Q: What is the target?

A: FliW, a flagellar assembly protein from Brevibacillus. The site includes a strand running from Asp68 to Glu72, the nearby Phe63, and a stretch around Glu86.

Q: The target sequence is: MIVDTANFGELNVKEEMTITFPDGILGFEELRQFAMLETDTNTLLWLQSLENANIAFPIICPFLLQDDYSFELDDVVLTKMDITSEDDVMVYSIVTIPEKIEDMTANLLAPLVVNNKNRLGQQIVLRDERYPLKHKILREGL

The starting design, a 79-residue minibinder, is: SLEEIIEELEDYQFYQAFVLRPRDGDEDNPWSVVIRGFKLPRDDEDLSEIDYRMKVERFPSREEAVNFMREVEEAFRNR

Here is the predicted structure of the unmutated complex.
Amino acid sequence: MIVDTANFGELNVKEEMTITFPDGILGFEELRQFAMLETDTNTLLWLQSLENANIAFPIICPFLLQDDYSFELDDVVLTKMDITSEDDVMVYSIVTIPEKIEDMTANLLAPLVVNNKNRLGQQIVLRDERYPLKHKILREGL
Amino acid sequence: SLEEIIEELEDYQFYQAFVLRPRDGDEDNPWSVVIRGFKLPRDDEDLSEIDYRMKVERFPSREEAVNFMREVEEAFRNR
Repeated sequence: MIVDTANFGELNVKEEMTITFPDGILGFEELRQFAMLETDTNTLLWLQSLENANIAFPIICPFLLQDDYSFELDDVVLTKMDITSEDDVMVYSIVTIPEKIEDMTANLLAPLVVNNKNRLGQQIVLRDERYPLKHKILREGL
Repeated sequence: SLEEIIEELEDYQFYQAFVLRPRDGDEDNPWSVVIRGFKLPRDDEDLSEIDYRMKVERFPSREEAVNFMREVEEAFRNR
């Protein structure tokens, strides 16, 4: 599928790159169809809306933040996403890139959960005080 | 066992963990704790060479699974 994007130009989006978020993403609940785009680095991916060329979310695998990240997935989420086994589950965090790149943050409070078998995604909100909305990604020290 | 997980992930830099009750899970131990460890590639290595390992432990109750996840958290924090 050929898709125009504001930041990446014209892309050939293959079906295996697509992810459907039936409930959308917080603040963008009307956008449900996305493509996951790789960059030149391992650290950032982009979740490009297929419904609005101007909307893309930078995302990161939380394990690349060098912090432990643990939580529960409740039965409501598992049923809604048709998650049948442990192998189905992938986890990502939305990143905010401010004017100074060293001030980048990841949303650890509301991760994106993706079933890599059926390409369904859902943003969930954790009830754990350890995980902030703005977790600084680039640390220069302790 | 916790000891086996720590040993198998000894050389992995960081991890993620989560608790779930998968539909294809064991009837006697339906609650799973998933632990994934990751090694970053060296600066000049291809992204496709990211080394990761997944371990799963299963429990009869949510409480036991969550307690085990907490034990993993503490063990990895102290290494």

What kind of evidence do we have?

A: All structures and binding effects here are computed predictions, and none is an experimental measurement. Each variant is compared with its parent, the best design so far.

Q: What does L40M/E73N do?

A: Predicted affinity decreases, and the binder's placement becomes uncertain. In the parent, loop residue Leu40 touches target Leu64, while Glu73, in the second helix, hydrogen-bonds to target Ser70 and pairs with Arg130. Neutral asparagine cannot form that salt bridge, though either replacement could be responsible.

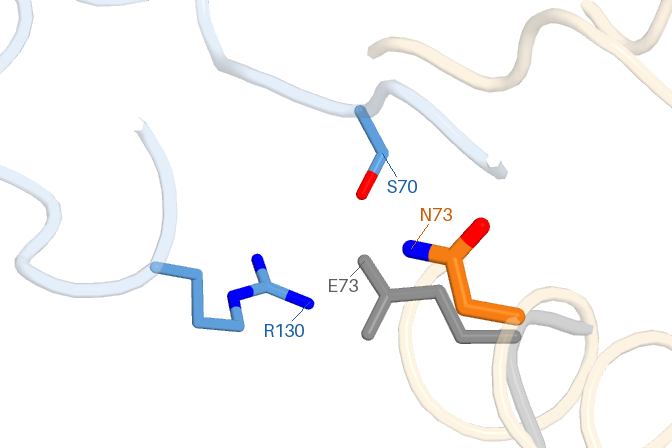
E73N overlaid on the parent's pose near Ser70 and Arg130, with the old side chain gray, the new one orange and target residues blue. In every panel, a dashed line is a polar contact in that particular model; the text follows the consensus of the predictions, so the two can differ.

Q: And Q16E?

A: It is predicted to bind better and becomes the parent. On the binder's first strand, Gln16 only grazes target Pro62, Phe63, Tyr69 and Val91. Glutamate grazes the same residues except Phe63, so the contacts do not explain the gain.

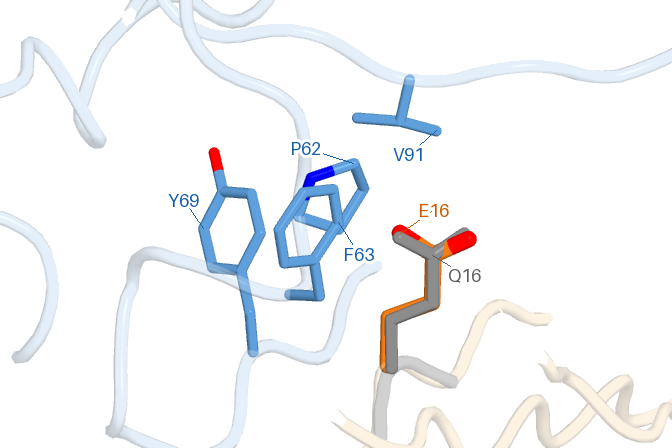
Q16E beside target Pro62, Phe63, Tyr69 and Val91.

Q: What about F14Q/R58D?

A: The modelled interaction gets weaker. On the first strand, Gln14 keeps Phe14's contact with target Phe63 and trades Gln66 for a hydrogen bond to Asp67's backbone. On the third, Asp58 loses Arg58's salt bridge with target Glu86, a plausible but unisolated cause.

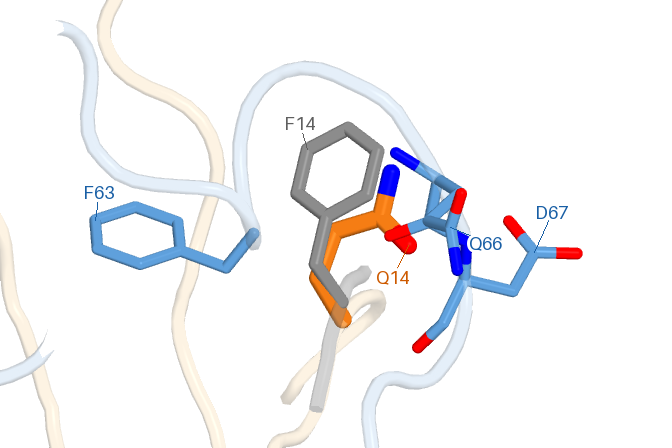
F14Q with target Phe63, Gln66 and Asp67.

Q: How does L20I/R77H fare?

A: Predicted affinity is about the same, so the parent stays. Like leucine, Ile20 rests against target Leu78 and Glu86, and it also reaches Leu73. His77 removes a helix arginine's like-charge approach to target Arg130, without evident net benefit.

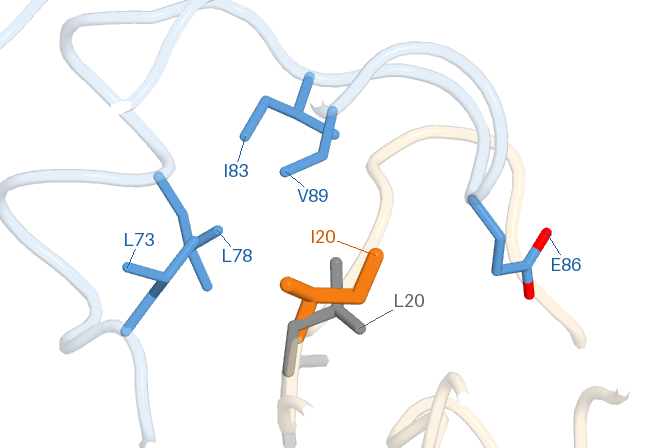
L20I among target Leu73, Leu78, Ile83, Glu86 and Val89.

Q: And Y15W/V56A?

A: This variant is predicted to bind worse. Trp15 keeps tyrosine's contact with target Asp68 and adds a hydrogen bond to Asp67's backbone. Ala56, like valine, touches target Glu86. Its smaller surface may matter, but the contacts give no clear explanation.

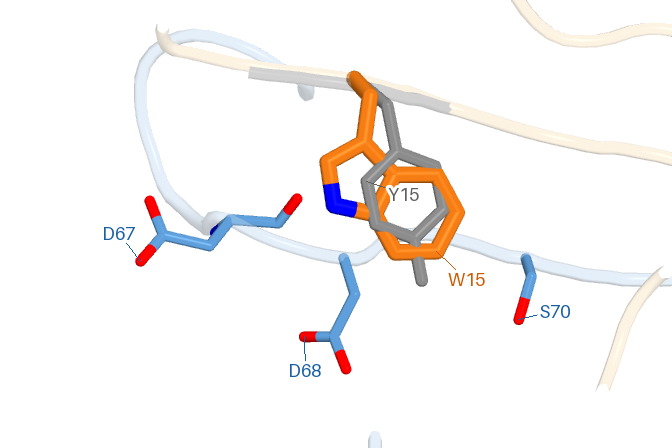
Y15W near target Asp67, Asp68 and Ser70.

Q: What happens with L20N/R36H?

A: Predicted affinity decreases sharply, leaving no reliable binding arrangement. Polar asparagine replaces the leucine lying against target Leu78. Histidine is probably too short to reproduce Arg36's hydrogen bonds from the second strand to the backbone of target Glu86 and Val89. Either could be costly.

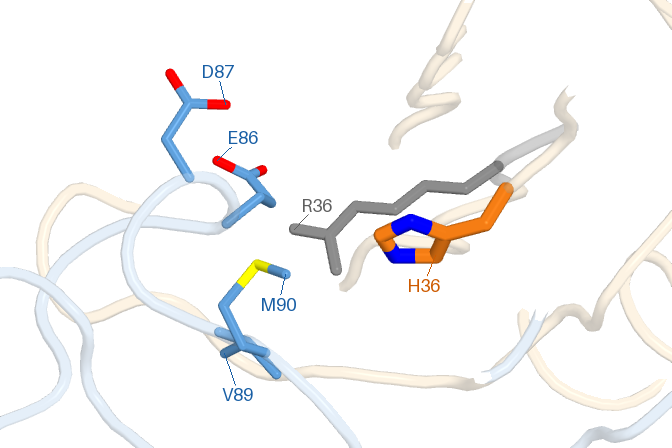
R36H overlaid on the parent's pose beside target Glu86, Asp87, Val89 and Met90.

Q: What about P22S/R77N?

A: The modelled interaction weakens. Loop residue Pro22 lightly brushes target Leu78, Thr84, Ser85 and Glu86, whereas serine brushes only Glu86. Asn77 gains a hydrogen bond to target Asp68, but binder Asp24 loses its backbone bond to Thr84. Proline may help hold this loop in shape.

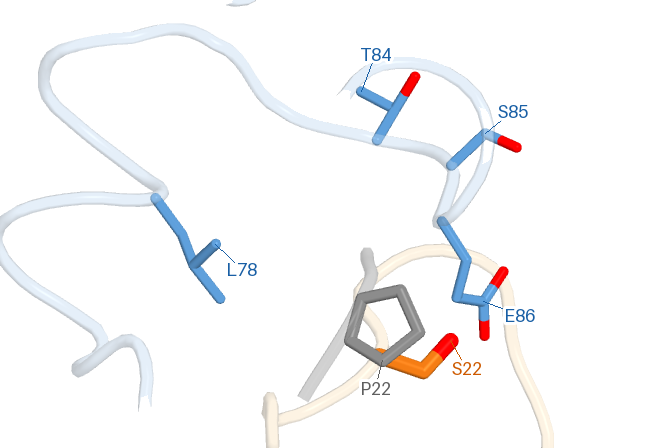
P22S near target Leu78, Thr84, Ser85 and Glu86.

Q: And F14H/M69S?

A: It is predicted to bind far worse, with no dependable placement. In the parent, Phe14 lies against target Phe63 and Gln66, and helix residue Met69 covers target Ser70 and Phe71. Serine offers much less nonpolar surface, but its effect cannot be separated from histidine's.

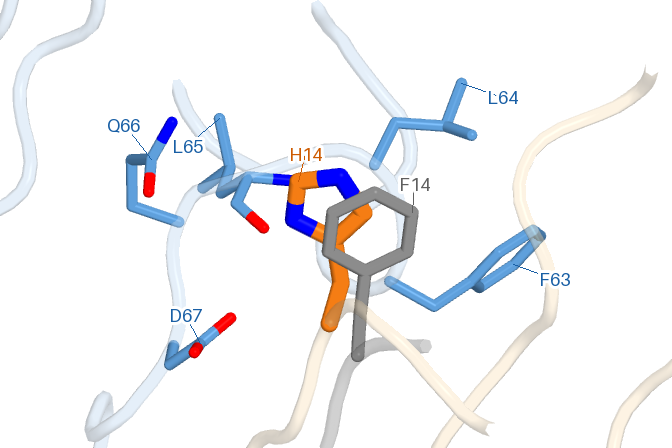
F14H beside target Phe63, Leu64, Leu65, Gln66 and Asp67.

Q: What does W31Y/R70N do?

A: Predicted binding is essentially unchanged, and the parent stays. Trp31, on the second strand, only skims target Glu72, and helix residue Arg70 sits near the like-charged target Arg130. Neither replacement makes a lasting contact, suggesting both positions are peripheral here.

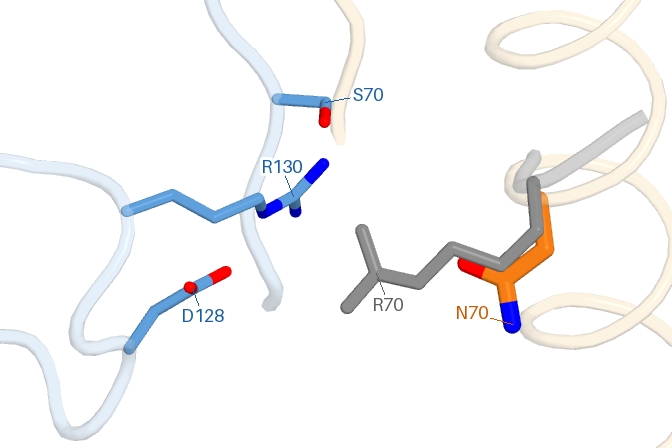
R70N with target Ser70, Asp128 and Arg130.

Q: And R62N?

A: Predicted affinity decreases. Arg62, in the second helix, lies along target Glu72 and forms a salt bridge with it. Asparagine manages only a hydrogen bond, so arginine's charge and reach both appear useful.

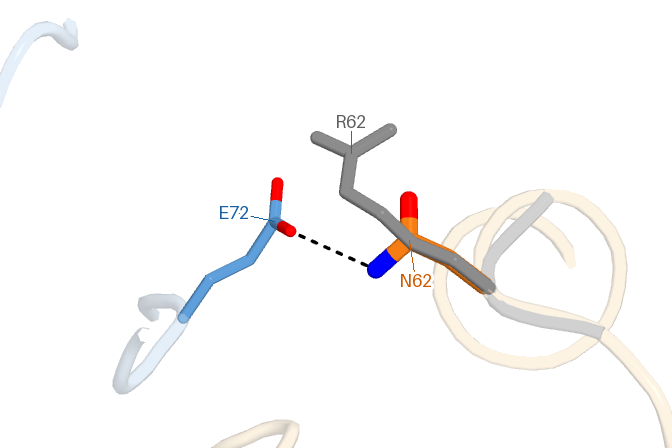
R62N beside target Glu72.

Q: How about L20F?

A: The modelled interaction gets weaker. Phenylalanine keeps leucine's contacts with target Leu78 and Glu86 and adds Leu73 and Ser85. Touching more does not mean fitting better, and the rigid ring may be too bulky here.

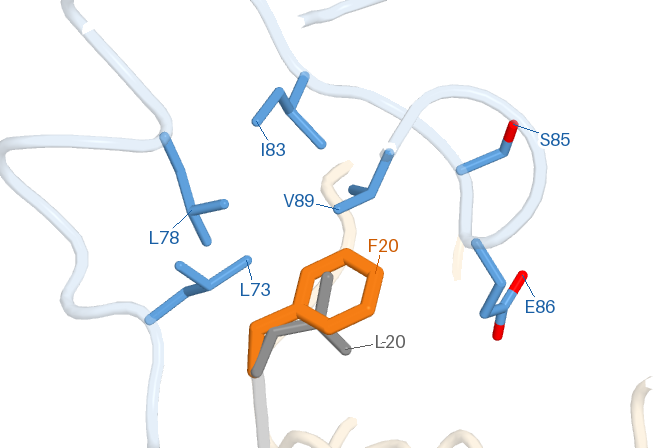
L20F among target Leu73, Leu78, Ile83, Ser85, Glu86 and Val89.

Q: What does R36M do?

A: Predicted affinity decreases greatly, and the binder has no trustworthy position. Methionine is long, but its side chain cannot donate arginine's hydrogen bonds to the backbone of target Glu86 and Val89. This single replacement suggests those bonds are an anchor, and that losing Arg36 may also explain L20N/R36H.

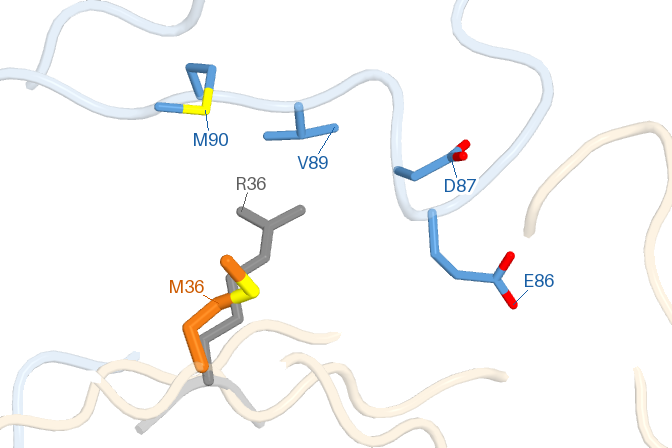
R36M near target Glu86, Asp87, Val89 and Met90.

Q: And F14N?

A: This variant is predicted to bind better and becomes the parent. Where phenylalanine simply leans on target Phe63 and Gln66, asparagine hydrogen-bonds to their backbones and touches Phe63 and Asp67. Binder Leu40 and Pro41 also gain contact with target Leu64. The short amide seems well matched to this backbone. Glutamine and histidine came with other replacements, so their own fit remains unclear.

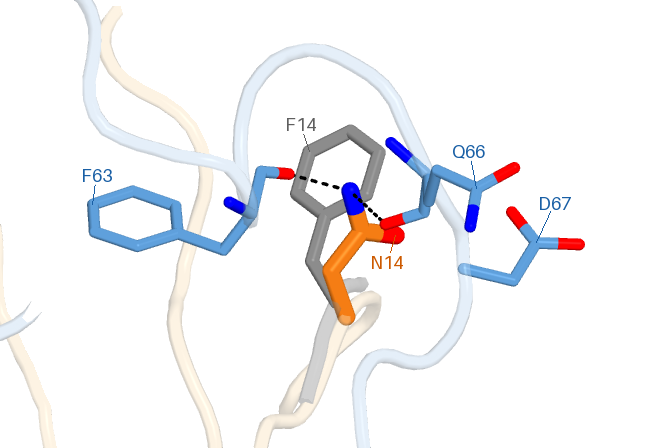
F14N with target Phe63, Gln66 and Asp67.

Q: What about A17L/L47M?

A: The modelled interaction gets stronger, and both replacements carry forward. Leu17 keeps alanine's backbone pairing with target Tyr69 and Phe71 and adds contact with Ser70. In the loop, Met47 meets target Leu64 instead of Asn42 and Leu45. A few neighboring contacts come and go. Better nonpolar coverage may help, but neither replacement can be credited alone.

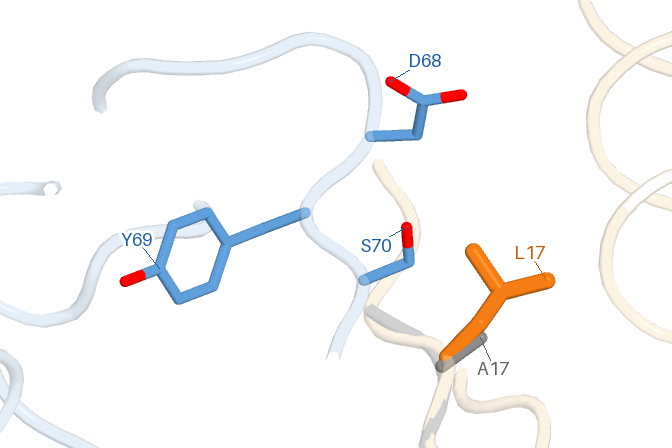
A17L beside target Asp68, Tyr69 and Ser70.

Q: And L17E?

A: Predicted affinity decreases steeply. The backbone pairing survives, but glutamate loses leucine's contact with target Ser70 and brings a negative charge close to target Asp68. Repulsion is a likely cause.

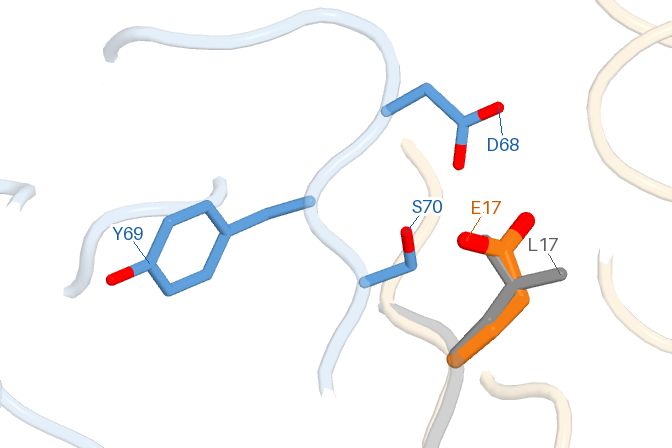
L17E near target Asp68, Tyr69 and Ser70.

Q: How does V19P/F38V fare?

A: It is predicted to bind much worse, with no credible arrangement on the target. Val19 pairs its backbone with target Phe71 and Leu73, and proline lacks the amide hydrogen such pairing uses. On the second strand, valine also removes the ring that Phe38 sets against target Phe63. Both could contribute.

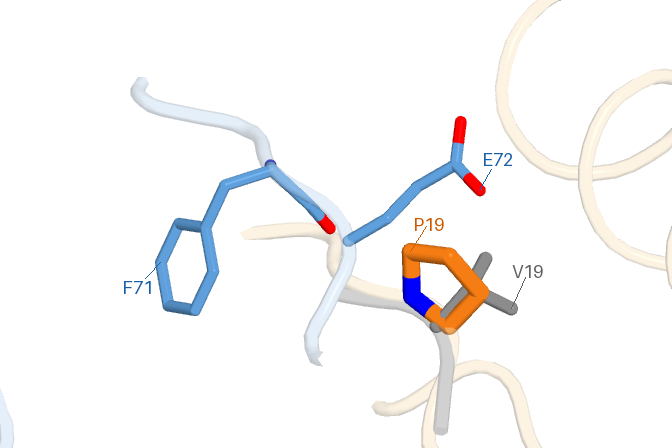
V19P overlaid on the parent's pose beside target Phe71 and Glu72.

Q: Which design is best overall?

A: The one carrying F14N/Q16E/A17L/L47M. It is predicted to bind far better than the start, with a confidently modelled interface.

Its sequence is: SLEEIIEELEDYQNYELFVLRPRDGDEDNPWSVVIRGFKLPRDDEDMSEIDYRMKVERFPSREEAVNFMREVEEAFRNR

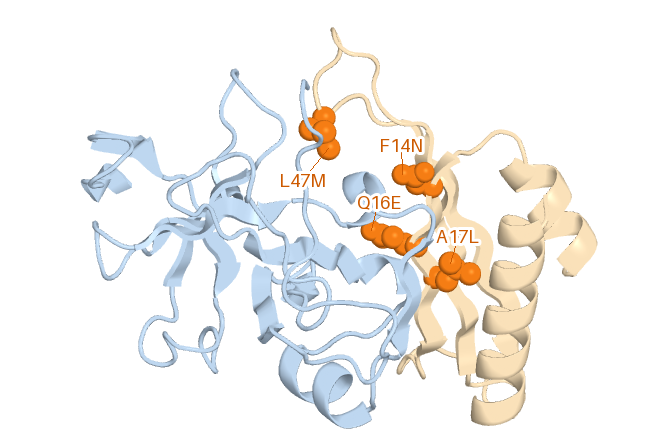
The final complex, with the target pale blue, the binder pale orange and side chains differing from the start as orange spheres.

Q: What does this target want from a binder?

A: The predictions favor a strand that pairs with the target's through binder positions 15, 17 and 19. Single replacements support Arg36 for bonding to target backbone, Arg62 for pairing with Glu72, Asn14 for the backbone near Phe63, and Glu16 for reasons that remain unclear. Position 20 suits a medium aliphatic side chain, and position 17 an uncharged one such as leucine.

Evidence from paired replacements, which is less certain, favors keeping binder Pro22, Phe38, Met47, Arg58, Met69 and Glu73. The predictions argue against negative charge at 17, an aromatic ring at 20, removing the arginines at 36 and 62, and probably proline within the pairing strand.